Mutational analysis of a nanobody against a bacterial cupin

The target is a bacterial Cupin 2 domain-containing protein: MSNLFADLPPEGAAEEAFATLLTAPGARIERIVSRGQASPPGFWYDQDEDEWVAVLAGAATLRFEDTPAPLNLTAGDHVWIAAHRRHRVEATADPTIWLAVHLARG

The starting nanobody, numbered sequentially like the target, is: QVQLQESGGGLVEAGGSLRLSCLGSGLLSVFIQVGWFRQAPGKEREFVASITNLGGTTNYADSVKGRFTISRDNAKNTVYLQMSSLKPEDTAVYYCAGLGPPPYSVWGQGTQVTVSS

Computed backbone of the complex, before any changes:
Amino acid sequence: MSNLFADLPPEGAAEEAFATLLTAPGARIERIVSRGQASPPGFWYDQDEDEWVAVLAGAATLRFEDTPAPLNLTAGDHVWIAAHRRHRVEATADPTIWLAVHLARG
Amino acid sequence: QVQLQESGGGLVEAGGSLRLSCLGSGLLSVFIQVGWFRQAPGKEREFVASITNLGGTTNYADSVKGRFTISRDNAKNTVYLQMSSLKPEDTAVYYCAGLGPPPYSVWGQGTQVTVSS
């Protein structure tokens, strides 16, 4: 038995932590814990898989290259990110707990 | 945690070529993307190129398009940056980064590239 809110990385950790919760054909589920980290300047993710991601605790700012306004997420918010829709994380609160599901494109 | 080690930097004359390598202590496939960034003296670190783990989708900064090529060799657990037609303005410390899941990133210590006139 595991709790998504337990066993967080220490306060002040330089890097985020993630854990793979499930690997199955065509799907991967991860918990990610952020503590103020953001994507490197000028970098956009261009992922090969679709992603569903939810913020379970905390807050984050997500930006899509195709959309001028940022997307501000708080606990309970979720978003679908299609493969190759370029995006970056601009800010995270300390702590922010994410649940991400990556789906292979069929 | 995967650690990254860059190599292949050095001194080269303008117009020359170098190939940088980024080797992971563990599988680079744990990252969504692997990228190259650079930092010239007195300037901020800037994006150069990236390659996705699964589909091999590449992205380049406008300043290097047509001159630099990012690639990977999964059997060697290595990502390469082939630099051609080098210019003095390409002089910088080049960093490899493992990227993903967002915003998770891991950085190498860098390799110096110096392009002389």
């Amino acid at each position: 038995m595991s709790n998504l809110f337990a066993d967080l990385p220490p306060e002040g950790a330089a890097e985020e932590a993630f854990a793979t919760l499930l690997t199955a054909p065509g799907a991967r589920i991860e918990r990610i814990v952020s503590r103020g980290q953001a994507s490197p300047p000028g970098f956009w993710y261009d992922q090969d898989e679709d992603e569903w991601v939810a913020v379970l605790a905390g807050a984050a700012t997500l930006r899509f290259e195709d959309t001028p306004a940022p997307l501000n997420l708080t606990a309970g918010d979720h978003v679908w990110i299609a493969a190759h829709r370029r995006h970056r994380v601009e800010a995270t609160a300390d702590p922010t707990i994410w649940l991400a599901v990556h789906l292979a494109r069929g | 945690q995967v650690q990254l080690q860059e190599s292949g930097g050095g001194l080269v004359e303008a117009g020359g070529s170098l190939r940088l390598s980024c080797l992971g202590s563990g599988l680079l496939s744990v990252f969504i993307q692997v990228g190259w960034f650079r930092q010239a003296p007195g300037k901020e670190r800037e994006f150069v190129a990236s390659i996705t783990n699964l589909g091999g989708t590449t992205n380049y900064a406008d300043s290097v398009k047509g001159r630099f090529t990012i690639s990977r060799d999964n059997a060697k657990n290595t990502v390469y940056l082939q630099m051609s037609s080098l210019k003095p303005e390409d002089t910088a410390v080049y960093y490899c980064a493992g990227l993903g899941p967002p915003p998770y990133s891991v950085w190498g210590q860098g390799t110096q590239v110096t392009v002389s006139s």

Nothing here has been assayed; all structures and effects on binding are computed predictions.

Engineered into the starting design in round 1, G55P+N59I+L99Y+P103R greatly loosens predicted binding. Originally, binder G55 and N59 hydrogen-bond to the target's D46/D48/R86 patch, while L99 and P103 lie against target residues including F43 and V89. The variant cannot be placed reliably, so the cause is unresolved, and the starting design remains the incumbent.

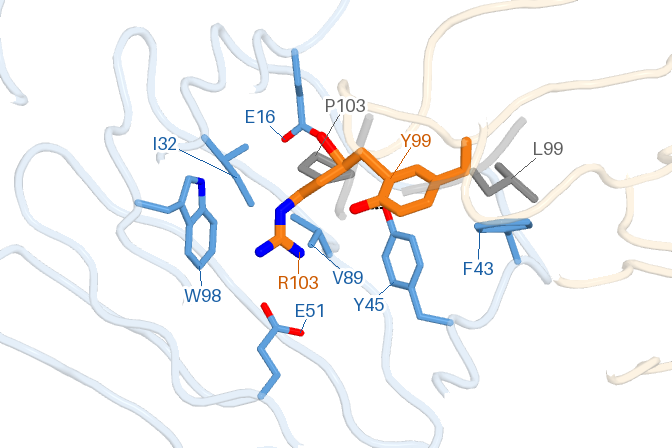
P103R and L99Y near target F43, Y45 and V89, with old side chains gray, new ones orange and target residues blue. Each close-up shows one of several predicted models, with close polar atoms joined by dashes; the text goes by what most predictions agree on, which may be fewer bonds.

In round 2, modelled binding after L54R deteriorates. The arginine keeps the leucine's contacts with target D48 and E49 and adds a salt bridge to E49, while binder I32 leaves target Y45. These contacts do not readily explain the loss.

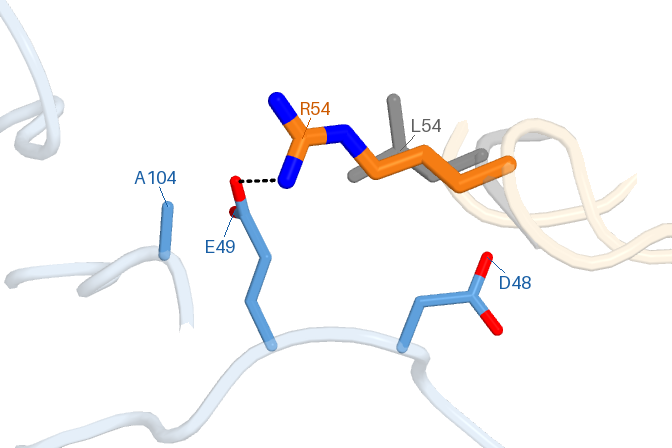
L54R beside target D48 and E49.

For the P103A variant of round 3, predicted affinity improves greatly. This CDR3 position still rests against target Q37, A38 and V89, and its backbone now hydrogen-bonds to target E16. Alanine has the amide hydrogen that proline lacks and allows more backbone freedom, either of which may explain the gain. The variant becomes the incumbent.

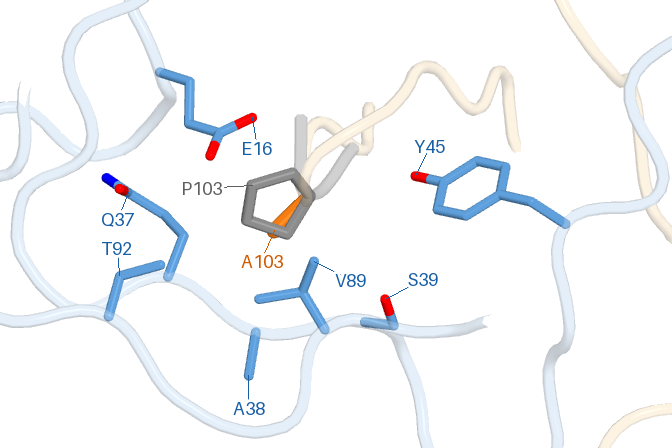
P103A among target E16, Q37, A38 and V89.

In round 4, N59T+P102F sharply weakens computed binding. Threonine keeps the hydrogen bond to target R86 but loses that to D46. Phenylalanine trades target E16 and F18 for the hydrophobic V53, V89 and A100. Either the missing bond or the added bulk could be responsible.

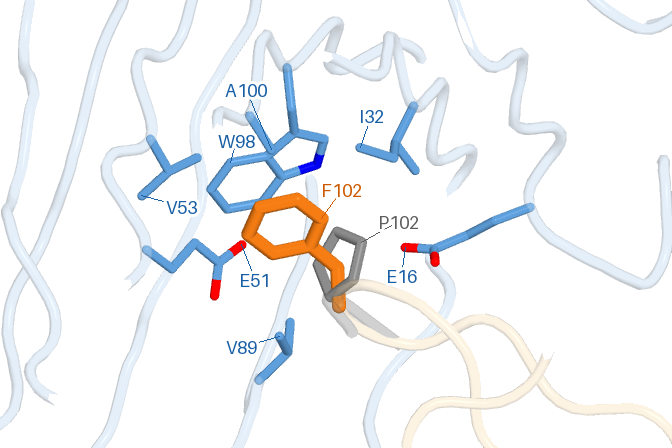
P102F near target I32, V53, V89 and W98.

Given N59K+G100Y+A103F+Y104L, the round 5 variant is expected to fall far short of the incumbent. No dependable pose emerges. Lysine may disrupt the asparagine's bonds to target D46 and R86, and the new rings may crowd places where the binder backbone meets target Y45 and E16.

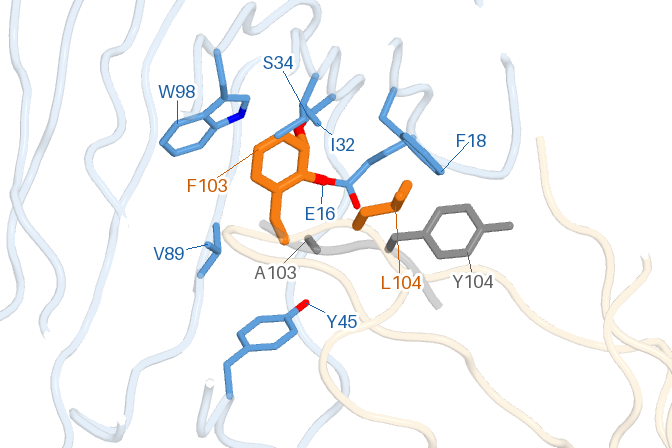
A103F and Y104L with target E16, F18 and V89.

The prediction for N59P+L99E+Y104L+S105L in round 6 is a large loss, again without a reliable structure. Proline cannot reproduce the side-chain bonds of binder N59, and glutamate brings charge to a nonpolar contact with target P40 and F43. Both are plausible costs, but neither is isolated.

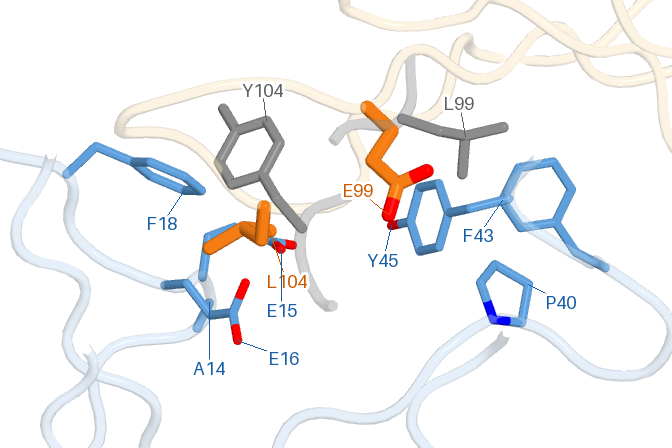
Y104L and L99E, laid onto the earlier design's pose, near target E16, F18, P40 and F43.

Introduced in round 7, N53S+G100R tightens predicted binding and is carried forward. Binder position 53 gives up only a marginal contact with target D48. The arginine retains the glycine's backbone bond to target Y45, lies against F18 and forms a salt bridge with E30, despite the nearby positive charge of target R28. These additions suggest that it drives the gain, although it is not tested alone.

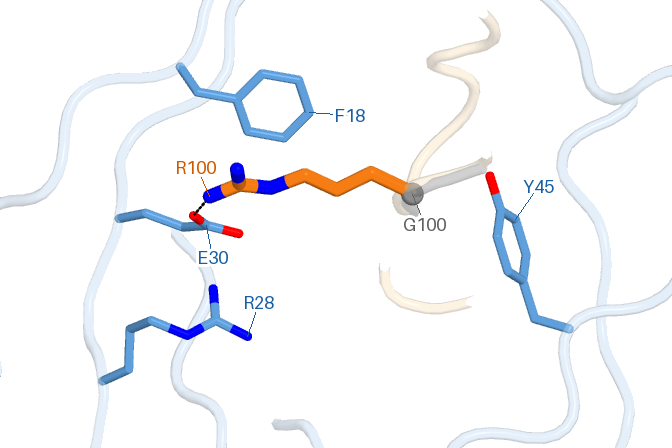
G100R among target F18, R28, E30 and Y45.

After P102L+Y104L in round 8, modelled binding deteriorates severely. Binder L104 preserves the tyrosine's contacts with target E15, E16 and F18. L102, however, reaches target V53 and V89 while losing E16, F18 and the backbone bond to Y45. The shift resembles that of round 4, suggesting that proline helps hold CDR3 in a favorable shape.

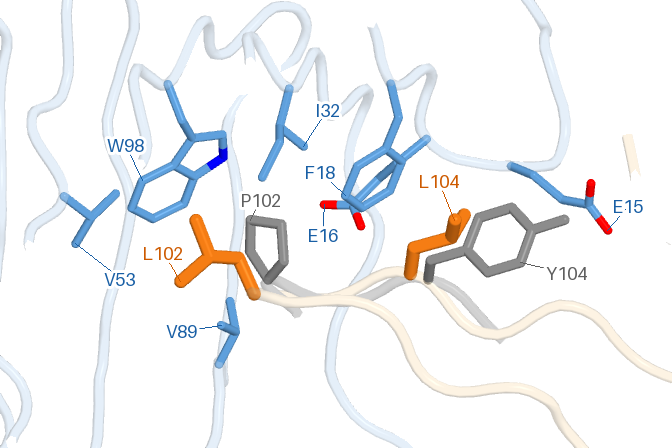
P102L and Y104L with target E16, F18, V53 and V89.

For P101F in round 9, predicted affinity holds about steady. Whereas proline rests on target Y45, phenylalanine also reaches E51, V53, L62, I81, H87 and V89. Meanwhile, the binder's CDR2 contacts with target D48 rearrange. The larger footprint brings no evident benefit, and the incumbent keeps its proline.

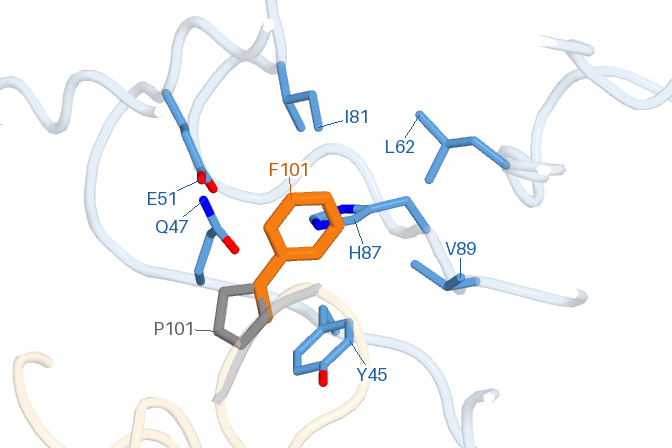
P101F among target Y45, E51, L62, I81 and H87.

In round 10, I32A+G55E+Y104N+S105A strengthens computed binding, giving a new incumbent. Binder E55 keeps the backbone bond to target D48 and adds a hydrogen bond to H84, perhaps offsetting repulsion from D48. N104 preserves the tyrosine's packing and adds hydrogen bonds to target E15 and the E16 backbone, suiting this polar loop. The new alanines only graze the target. The added bonds offer a likely explanation, but individual contributions cannot be separated.

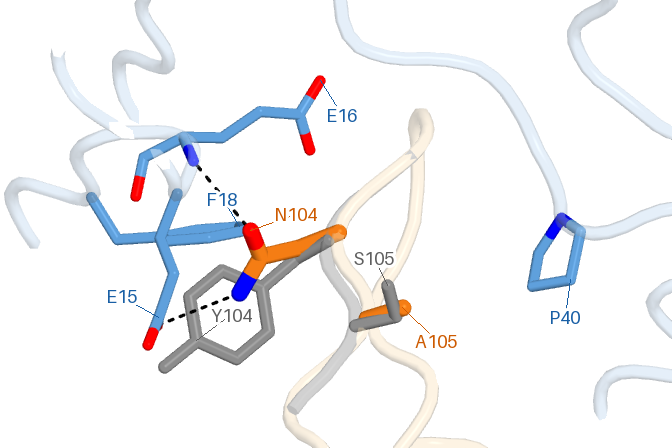
Y104N and S105A near target E15, E16, F18 and P40.

With E55V+P101L, the round 11 variant is expected to bind far less well than the incumbent. Valine forfeits the hydrogen bond to target H84, while leucine adds target H87 to the proline's contacts. Since position 101 tolerates phenylalanine in round 9, the lost bond is a reasonable suspect, though branched leucine may fit differently.

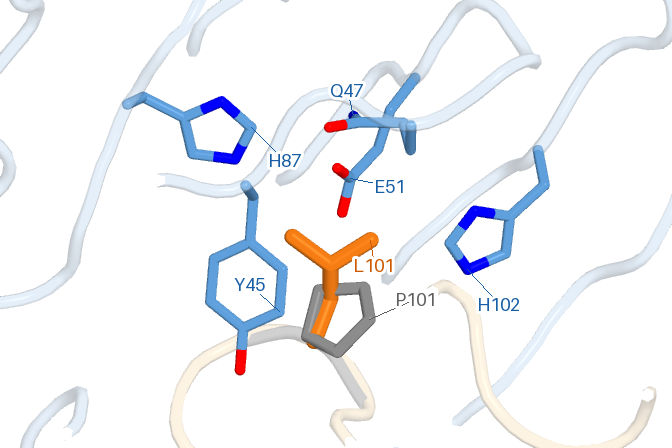
P101L beside target Y45, Q47 and H87.

The predicted result of S50T+T57R in round 12 is essentially no change. Binder position 50 still only brushes target F43. At 57, arginine turns glancing contacts into a salt bridge with target D46 and a hydrogen bond to H84. The cost of desolvating and ordering it may cancel these gains, and neither mutation is kept.

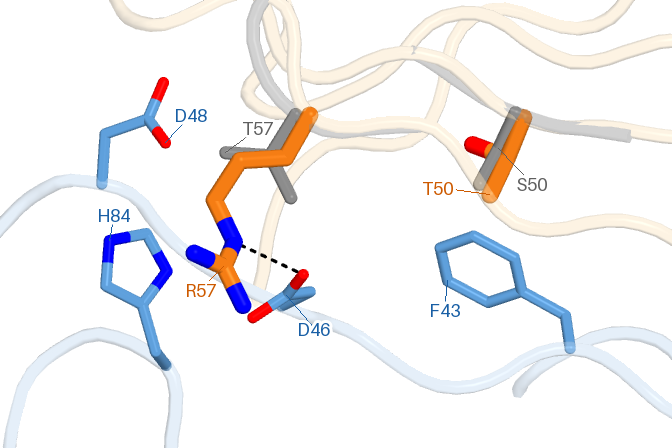
T57R and S50T with target F43, D46, D48 and H84.

Built into the incumbent in round 13, Q33R+N59T greatly loosens modelled binding. Arginine loses the glutamine's packing against target Y45 and its hydrogen bond to the W44 backbone. Threonine scarcely reaches target D46 and R86. Both original amides appear well matched to their partners in length and geometry.

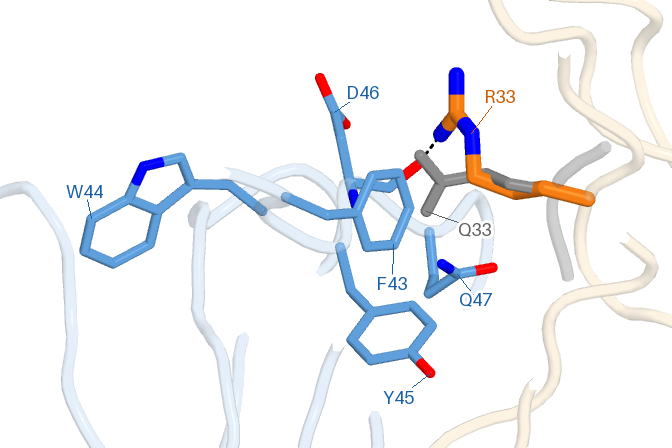
Q33R alongside target F43, W44, Y45 and D46.

Following T57S+A103H in round 14, predicted binding deteriorates sharply. Binder position 57 remains peripheral. Histidine gains contacts with target S39 and Y45 but loses V89, and binder Q33, F47 and T52 each lose a contact elsewhere. A larger residue at 103 may therefore displace the rest of the interface.

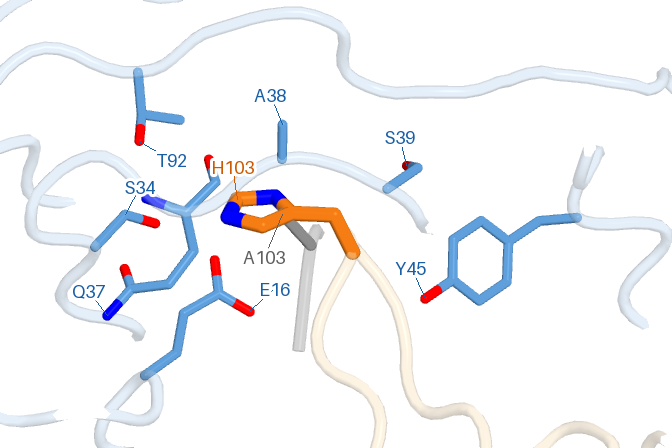
A103H among target E16, Q37, A38, S39 and Y45.

For A32Q+A103T in round 15, computed affinity declines steeply. Glutamine, like the alanine it replaces, hardly meets the target. Threonine adds contacts with target E16, S39 and Y45, yet binder Q33 and F47 lose contacts along target G42 to W44. This echo of round 14 suggests that even modest bulk at 103 is costly.

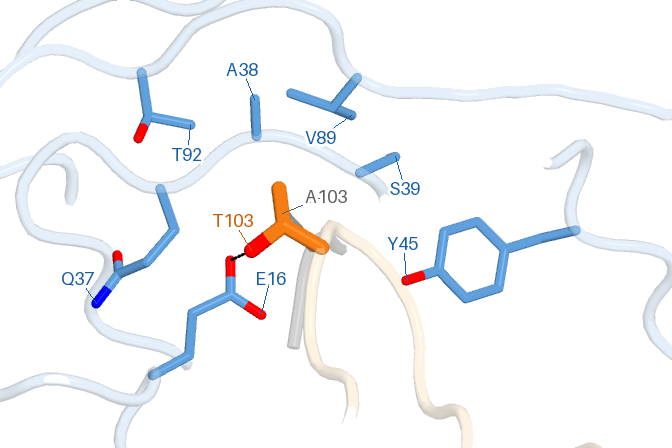
A103T near target E16, S39, Y45 and V89.

In round 16, E55Q leaves predicted binding about as it is, and the incumbent stays. Glutamine retains the backbone bond to target D48 and the hydrogen bond to H84 while removing the like-charge pairing with D48. Hydrogen bonding thus seems to matter more here than charge.

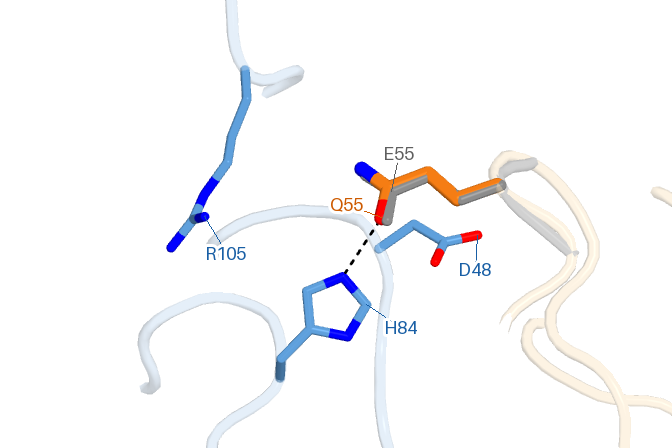
E55Q beside target D48, H84 and R105.

The best design is the round 10 variant, which carries I32A+N53S+G55E+G100R+P103A+Y104N+S105A and is predicted to bind far better than the start: QVQLQESGGGLVEAGGSLRLSCLGSGLLSVFAQVGWFRQAPGKEREFVASITSLEGTTNYADSVKGRFTISRDNAKNTVYLQMSSLKPEDTAVYYCAGLRPPANAVWGQGTQVTVSS

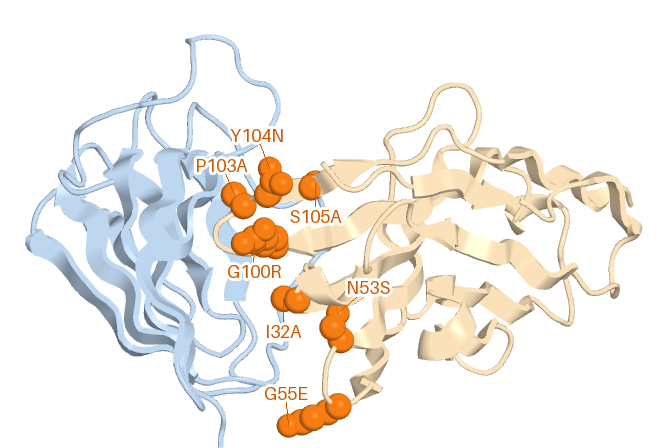
The whole final complex, with the target pale blue, the binder pale orange and side chains that differ from the start as orange spheres.

The predictions favor a binder that covers target P40 and F43 with hydrophobic side chains, here F37, F47, L99 and W107, and meets the adjoining polar surface with well-placed hydrogen bonds. Binder Q33 engages the backbone of target W44 and D46, N59 bridges target D46 and R86, and T52 and the CDR2 backbone hold target D48. Either glutamate or glutamine at 55 reaches target H84.

In CDR3, the favored arrangement is arginine at 100 facing target E30, proline at 102 against target I32 and W98, and asparagine at 104 beside target E15 and E16. Position 101 accepts proline or phenylalanine. The clearest preference is for alanine at 103, which is small and leaves its backbone free to bond to target E16. Replacing binder Q33, N59 or P102, or enlarging A103, appears best avoided, although that evidence comes from combined mutations. Extra salt bridges from binder positions 54 and 57 bring no predicted gain, so a new contact is best judged together with what it costs elsewhere.